# Exploring a minibinder's interface with CinA

The target is damage-inducible protein CinA from a Myxococcales bacterium, possibly just one domain of it. Its binding site spans a helical face, nearby loops and a strand, mixing nonpolar surface with charged side chains.

Target sequence: MGSVSDLALNLVRALAQRSATVTFAESCTGGLMAATLTEVAGASSVFRGSYVLYSDDEKTRVLGVGSDLIKQHGAVSEACVLALLEGLAEAHGPCYAAAVSGIAGPGGARVGKPVGTVWIAVASPRARFSRRFQFEGDRSAVRRQAVEVGFRGLTKLVHEKESPW

Starting binder, 66 residues: SVEEVKRELRRELEELKREFRGLEEDEEFQYYVFRLNFLIEDFGDPSNVEKILEKIRRVREKLRRR

A model of the two together, with the target as the first chain:
Amino acid sequence: MGSVSDLALNLVRALAQRSATVTFAESCTGGLMAATLTEVAGASSVFRGSYVLYSDDEKTRVLGVGSDLIKQHGAVSEACVLALLEGLAEAHGPCYAAAVSGIAGPGGARVGKPVGTVWIAVASPRARFSRRFQFEGDRSAVRRQAVEVGFRGLTKLVHEKESPW
Amino acid sequence: SVEEVKRELRRELEELKREFRGLEEDEEFQYYVFRLNFLIEDFGDPSNVEKILEKIRRVREKLRRR
């Protein structure tokens, strides 16, 4: 996991350089984004917190994702991760953010959403982007790849202010 | 129509911006305007239009209390 640790360090440094902060909304990653980021010494200066919203009801209760949205699009969807970002914005104000929702497996596949399907959205105070990813490997590998892509996407957004994907 | 309702939402946002002209340089105001504009332009589902209207009203109320 040396590469994910390097990505966490890069993100912390990029945010610190801008005196910026970050929050996460995690589902399939189960808190791994927060755990990985907080291994970096000095993460407390940039990290505001993470929400592990594993069930659909918790996404609604905590961050206000509409229950109709989840019924219509599913929790693993662009609509859901963008709604999670909006919930983070309401809770924390202007900061960088990431929202992750996906199917880490071995079960949970849906029509058009095989195991390994993960929607990831990232935001700055001025922009929001989302993308669907298809990750290979077992449950642990899917979760790790989601964290890596999330950190890489956030870091690029901090530096370049344009779509990281 | 969906487009007519989106035009109404845009008009509501512009009216909010006119009400608070003195806040154009305020970062919190800029952030609220960004969030509302994103919701308006990203929505394609007419059933969610009322949720955006409610959020505009909430933002207006928050700004009036400042």

The binder's second helix lies against target Leu82, Glu86, Ala89 and Glu90 (helix), Gly93, Pro94, Pro125 and Arg126 (loops), and Ala127 and Arg128 (strand). Its third helix adds salt bridges.

Every structure here, and every rise, fall or tie in binding, is computed rather than measured. Each mutant carries edits to the best binder so far, called the reference, and is compared with it.

## 1. Binder positions 31, 38 and 39

Gain, loss or no change from Tyr31→Arg, Phe38→Leu and Leu39→Ala?

Result: A large predicted loss. In the reference's second helix, Tyr31 covers target Ala89, Gly93, Pro94 and Pro125, Phe38 meets target Leu82 and Arg128, and Leu39 touches target Glu86. The mutant cannot be placed reliably. Adding charge while shrinking nonpolar side chains probably spoils the fit, though no single edit can be blamed.

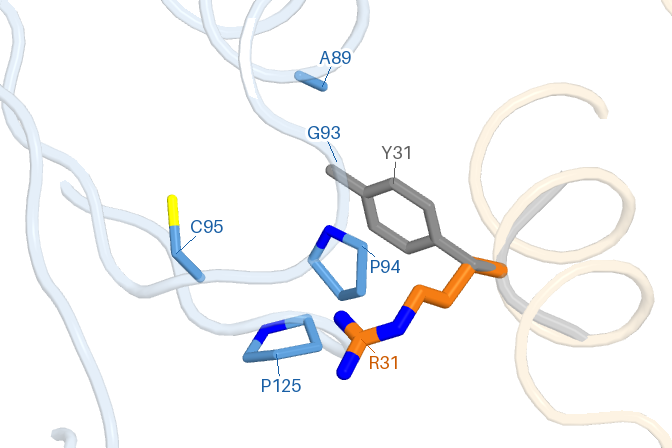
Tyr31→Arg, overlaid on the reference pose near target Ala89, Gly93, Pro94 and Pro125, with the old side chain gray, the new orange and target residues blue. Dashes in these pictures mark polar contacts in a single prediction; only those that persist from model to model count as bonds in the text.

## 2. Binder position 38

Would the Phe38→Glu mutant outcompete the reference?

Result: No, it is predicted to lose badly. The ring's contacts with target Leu82 and Arg128 give way to an uncertain pose. Glutamate could in principle pair with the arginine, but it likely makes a poor partner for the leucine.

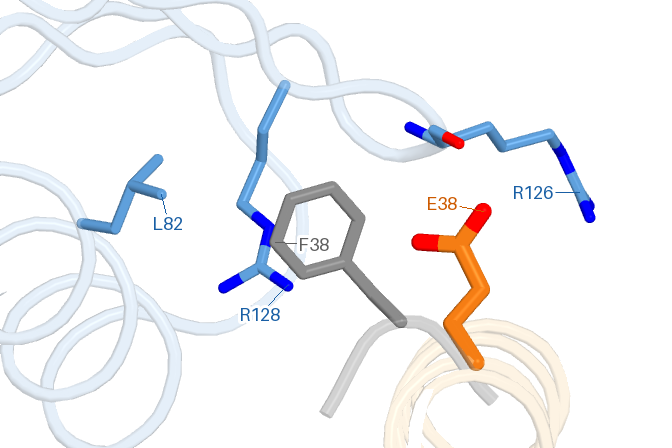
Phe38→Glu with target Leu82, Arg126 and Arg128.

## 3. Binder position 38

Should the Phe38→Trp mutant be considered a downgrade?

Result: Yes, a steep predicted downgrade. Tryptophan is still aromatic, yet no dependable binding mode emerges. The space beside target Leu82 and Arg128 may demand phenylalanine's size and shape as well as its nonpolar character.

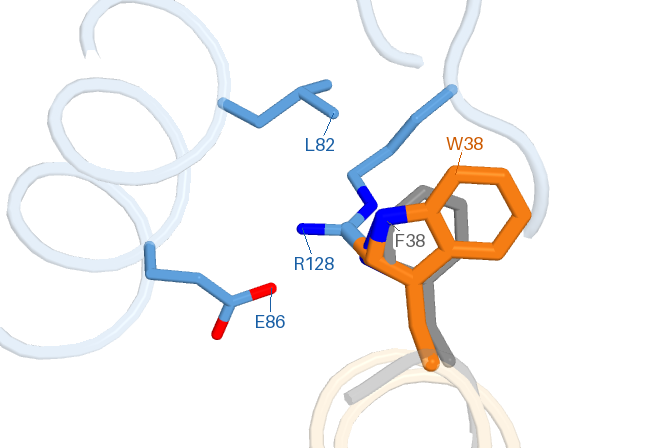
Phe38→Trp with target Leu82, Glu86 and Arg128.

## 4. Binder positions 34, 39 and 62

Would Phe34→Tyr, Leu39→His and Lys62→Glu together mature affinity?

Result: No, predicted affinity erodes sharply. Phe34, in the second helix, originally lies along target Pro125, Arg126, Ala127 and Arg128. Leu39 touches target Glu86, and third-helix Lys62 forms a salt bridge with target Glu90. The mutant's position is unresolved. Added polarity or repulsion from Glu90 could each be responsible.

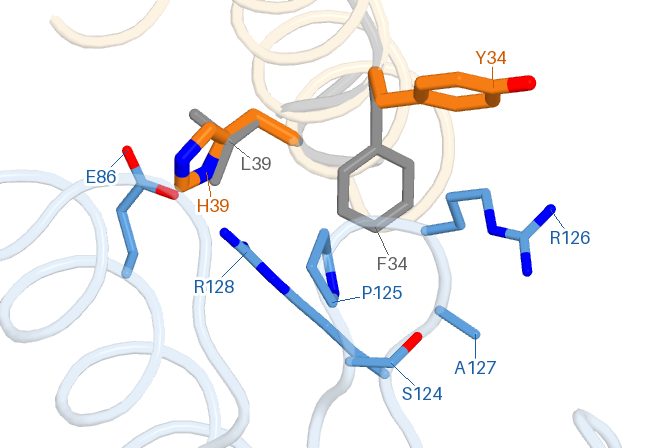
Phe34→Tyr and Leu39→His, overlaid on the reference pose near target Glu86 and Pro125 through Arg128.

## 5. Binder positions 31, 34 and 35

True or false: Tyr31→Ile, Phe34→Pro and Arg35→Phe would boost affinity?

Result: False; predicted affinity plunges. The edits remove the rings facing the target's loops, along with Arg35's salt bridges to target Glu86 and Glu90, and no trustworthy complex remains. Proline may also disrupt the helix, but these effects cannot be separated.

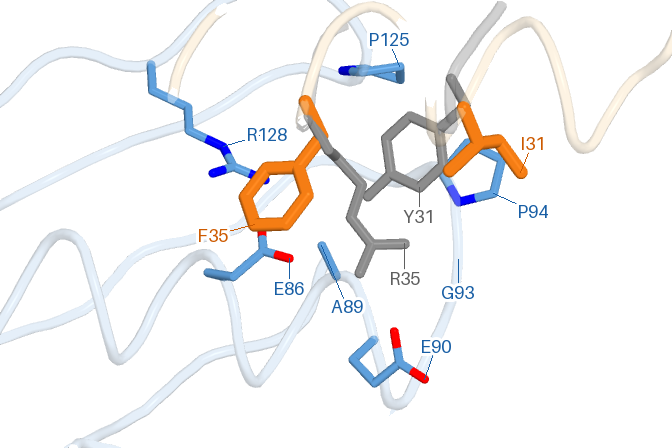
Arg35→Phe and Tyr31→Ile, overlaid on the reference pose near target Glu86, Ala89, Glu90 and Pro94.

## 6. Binder position 31

How does binding shift, if at all, with Tyr31→Phe?

Result: Predicted binding shifts upward. Phenylalanine keeps the contacts with target Ala89, Gly93, Pro94 and Pro125 but gives up tyrosine's hydrogen bond to the Gly93 backbone. That bond may not repay the cost of pulling a hydroxyl out of water. This mutant becomes the reference.

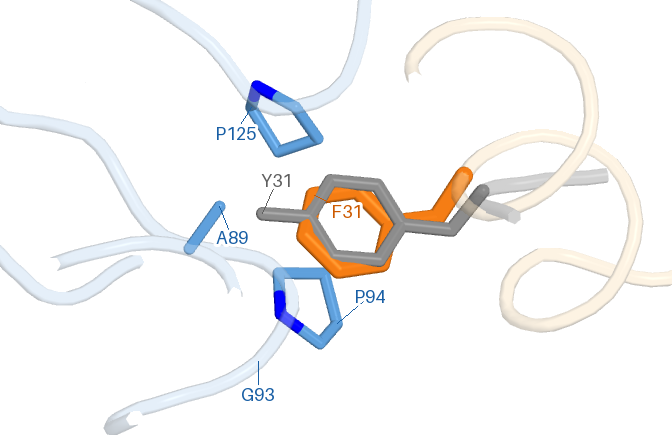
Tyr31→Phe with target Ala89, Gly93, Pro94 and Pro125.

## 7. Binder position 49

Gain, loss or no change from Val49→Gln?

Result: A large predicted loss. Val49, in the third helix, has no lasting contact with the target, yet the mutant's placement becomes uncertain. The contacts do not explain this.

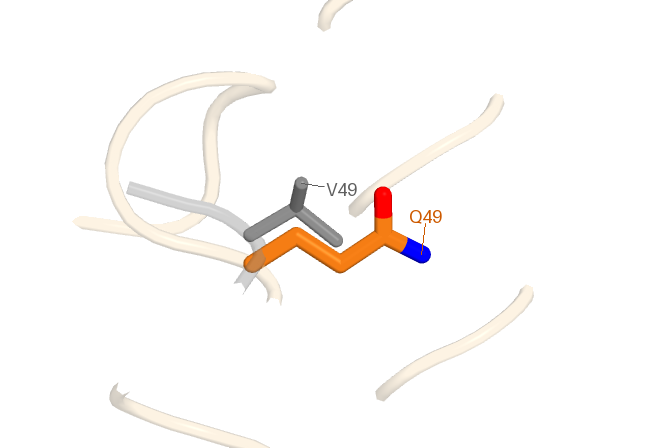
Val49→Gln, with no target residue close enough to draw.

## 8. Binder position 34

Would the Phe34→Asp mutant outcompete the reference?

Result: No, it is expected to fall far behind. The ring lying along target Pro125 through Arg128 is gone, and no clear pose replaces it. Despite the nearby arginines, this stretch seems to need broad nonpolar coverage, which a short acid cannot supply.

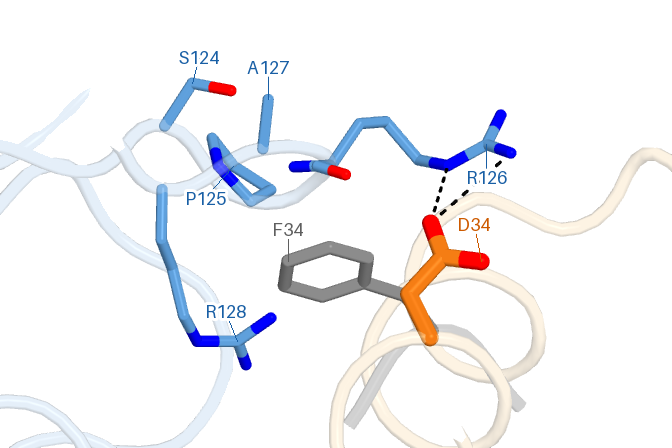
Phe34→Asp with target Ser124 through Arg128.

## 9. Binder positions 31, 34 and 39

Is the mutant with Phe31→Glu, Phe34→Leu and Leu39→Phe a downgrade?

Result: Yes, a severe one in the prediction. The rings against target Pro94 and Pro125 disappear, the side chain beside target Glu86 grows, and docking becomes unreliable. Charge on a nonpolar patch is a plausible cause, though it is not isolated here.

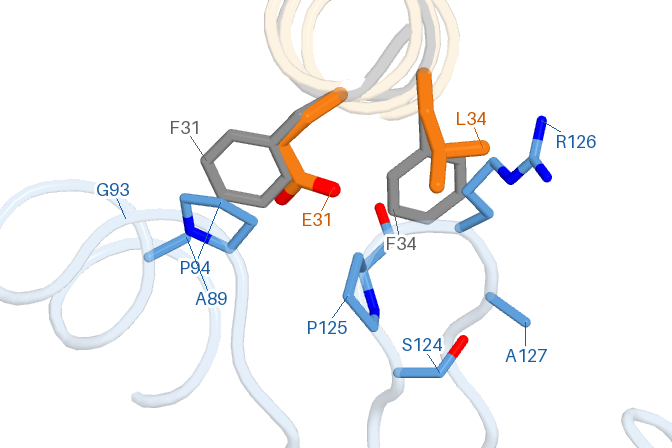
Phe31→Glu and Phe34→Leu, overlaid on the reference pose near target Ala89, Pro94, Pro125 and Arg126.

## 10. Binder position 45

Would Asp45→Gln count as an affinity-maturing edit?

Result: Yes, predicted affinity improves. Asp45, in a loop, only grazes target Gln72, and glutamine makes no persistent contact. However, binder Phe43 now settles against target Leu69, Leu82 and Ala83. The edit may act indirectly, letting that ring reach a nonpolar patch. It is carried forward with Phe31.

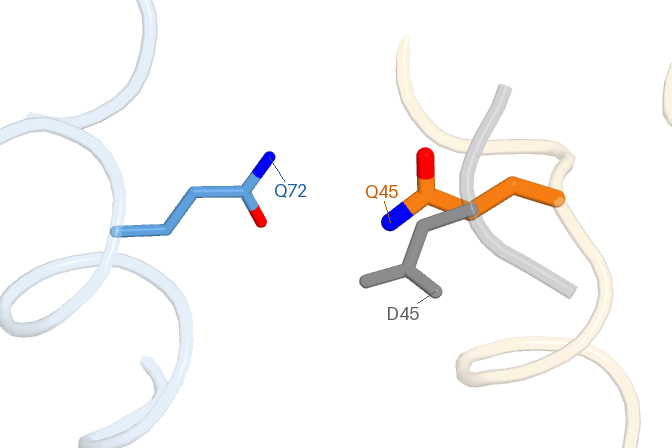
Asp45→Gln with target Gln72.

## 11. Binder position 61

True or false: Glu61→Arg would boost affinity?

Result: False; predicted affinity stays about level. Neither side chain at this third-helix position engages the target consistently, which may be why reversing the charge matters little. The reference keeps Glu61.

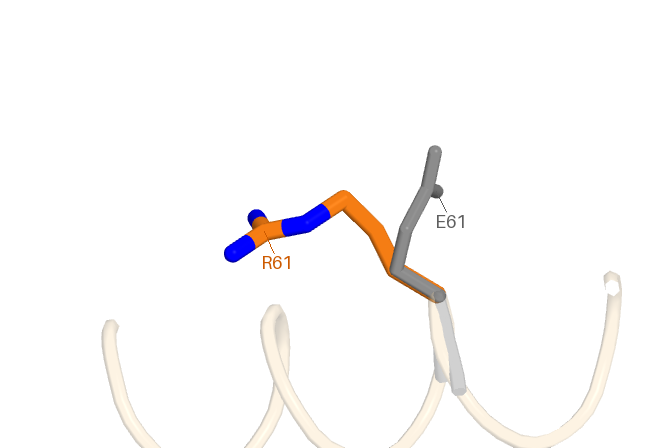
Glu61→Arg, with no target residue close enough to draw.

## 12. Binder positions 31, 34 and 38

How does binding shift with Phe31→Lys, Phe34→Ala and Phe38→Pro?

Result: Predicted binding shifts far downward. These rings cover the target from Pro94 and Pro125 across to Leu82, and without them no convincing complex is found. Lost packing and a proline-distorted helix could both contribute.

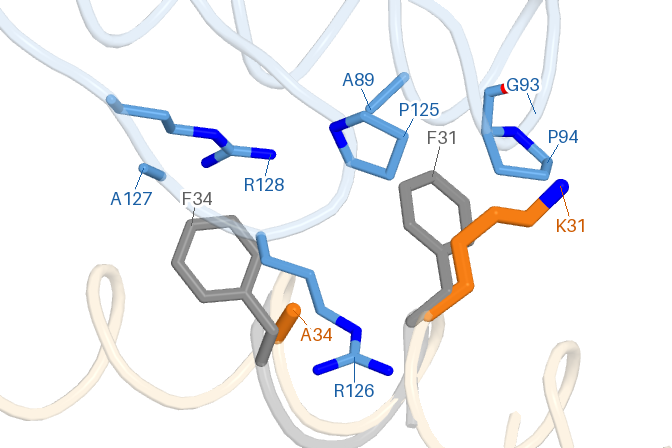
Phe31→Lys and Phe34→Ala, overlaid on the reference pose near target Ala89, Pro94, Pro125 and Arg128.

## 13. Binder position 49

Gain, loss or no change from Val49→Gln, now with Gln45 present?

Result: A large predicted loss. Neither valine nor glutamine holds a contact with the target. Any effect is presumably indirect, and the interface offers no explanation.

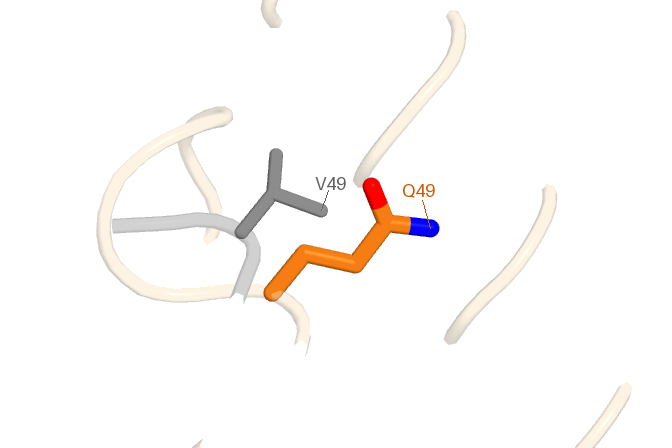
Val49→Gln, with no target residue near enough to appear.

## 14. Binder position 31

Would the Phe31→Ile mutant outcompete the reference?

Result: No, it is predicted to lose by a wide margin. The packing against target Ala89, Gly93, Pro94 and Pro125 gives way to an ill-defined pose. Tyrosine and phenylalanine both fit here, suggesting that the patch needs a flat ring and that being nonpolar is not enough.

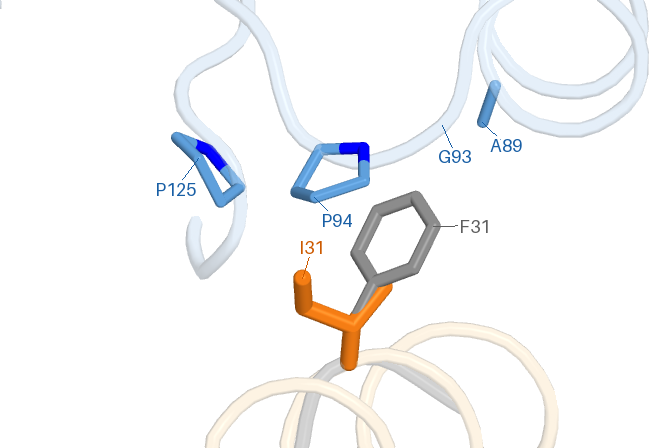
Phe31→Ile, overlaid on the reference pose near target Ala89, Gly93, Pro94 and Pro125.

## 15. Binder positions 22, 42 and 49

Should the mutant with Gly22→Glu, Asp42→Gln and Val49→Gln be considered a downgrade?

Result: No, it is a predicted upgrade. In the second helix, Asp42 only brushes target Leu82, whereas Gln42 rests against it, and binder Phe43 additionally reaches target Ala79. Loop position 22 and position 49 make no sustained target contact before or after.

A longer, neutral side chain plausibly suits the leucine better, but no edit can take sole credit. Val49→Gln is strongly unfavorable alone, so its company evidently matters. All three edits enter the reference.

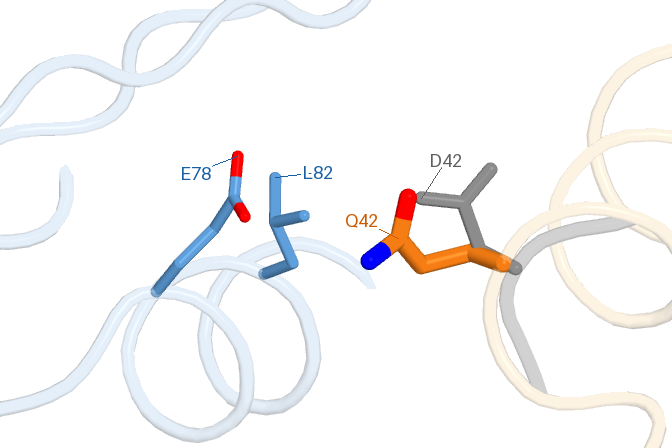
Asp42→Gln with target Glu78 and Leu82.

## 16. Binder position 27

Would Glu27→Asn mature affinity?

Result: No, predicted affinity erodes greatly. Glu27, in the second helix, has no stable target contact, while asparagine gains a hydrogen bond to target Arg126. Losing negative charge near that arginine might matter, but the contacts alone do not explain the drop.

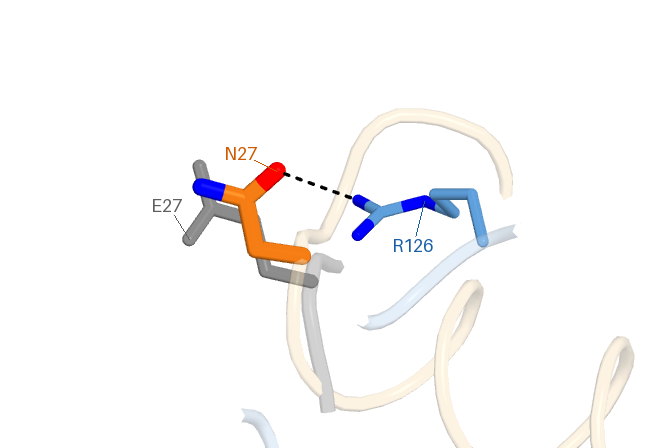
Glu27→Asn with target Arg126.

## What this target wants from a binder

The best design is mutant 15, carrying Gly22→Glu, Tyr31→Phe, Asp42→Gln, Asp45→Gln and Val49→Gln. It is predicted to bind far better than the start, with a confidently modelled interface.

Final sequence: SVEEVKRELRRELEELKREFRELEEDEEFQFYVFRLNFLIEQFGQPSNQEKILEKIRRVREKLRRR

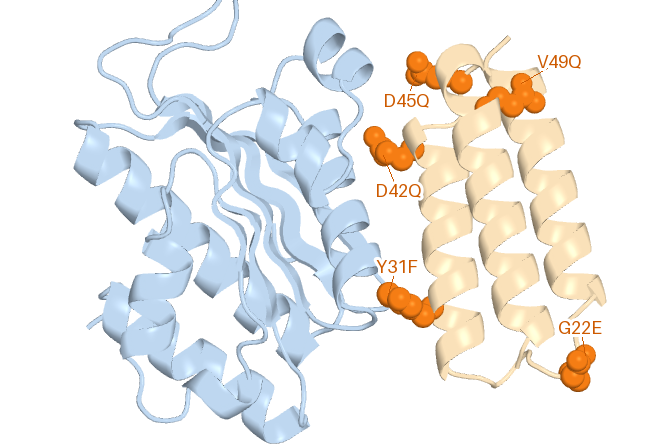
The final complex, with the target pale blue, the binder pale orange and side chains that differ from the start as orange spheres.

The predictions favor a row of binder phenylalanines: Phe31 on the target's Ala89, Gly93, Pro94 and Pro125 patch, Phe34 along Pro125 through Arg128, and Phe38 against Leu82 and Arg128. Binder Phe43 extends this surface to target Leu69, Ala79, Leu82 and Ala83, with neutral glutamines nearby at binder positions 42 and 45.

Around the rings, the favored design pairs positive charges with target acids: Arg35 with Glu86 and Glu90, and Lys55 with Glu86. Binder Leu39 also touches Glu86, and binder Gln30 hydrogen-bonds to target Arg126. None of these side chains is tested alone.

The predictions disfavor acids at binder positions 34 and 38, tryptophan at 38, isoleucine at 31, asparagine at 27, and Val49→Gln by itself. Across these mutants, well-fitted rings appear to count for more than an extra hydrogen bond.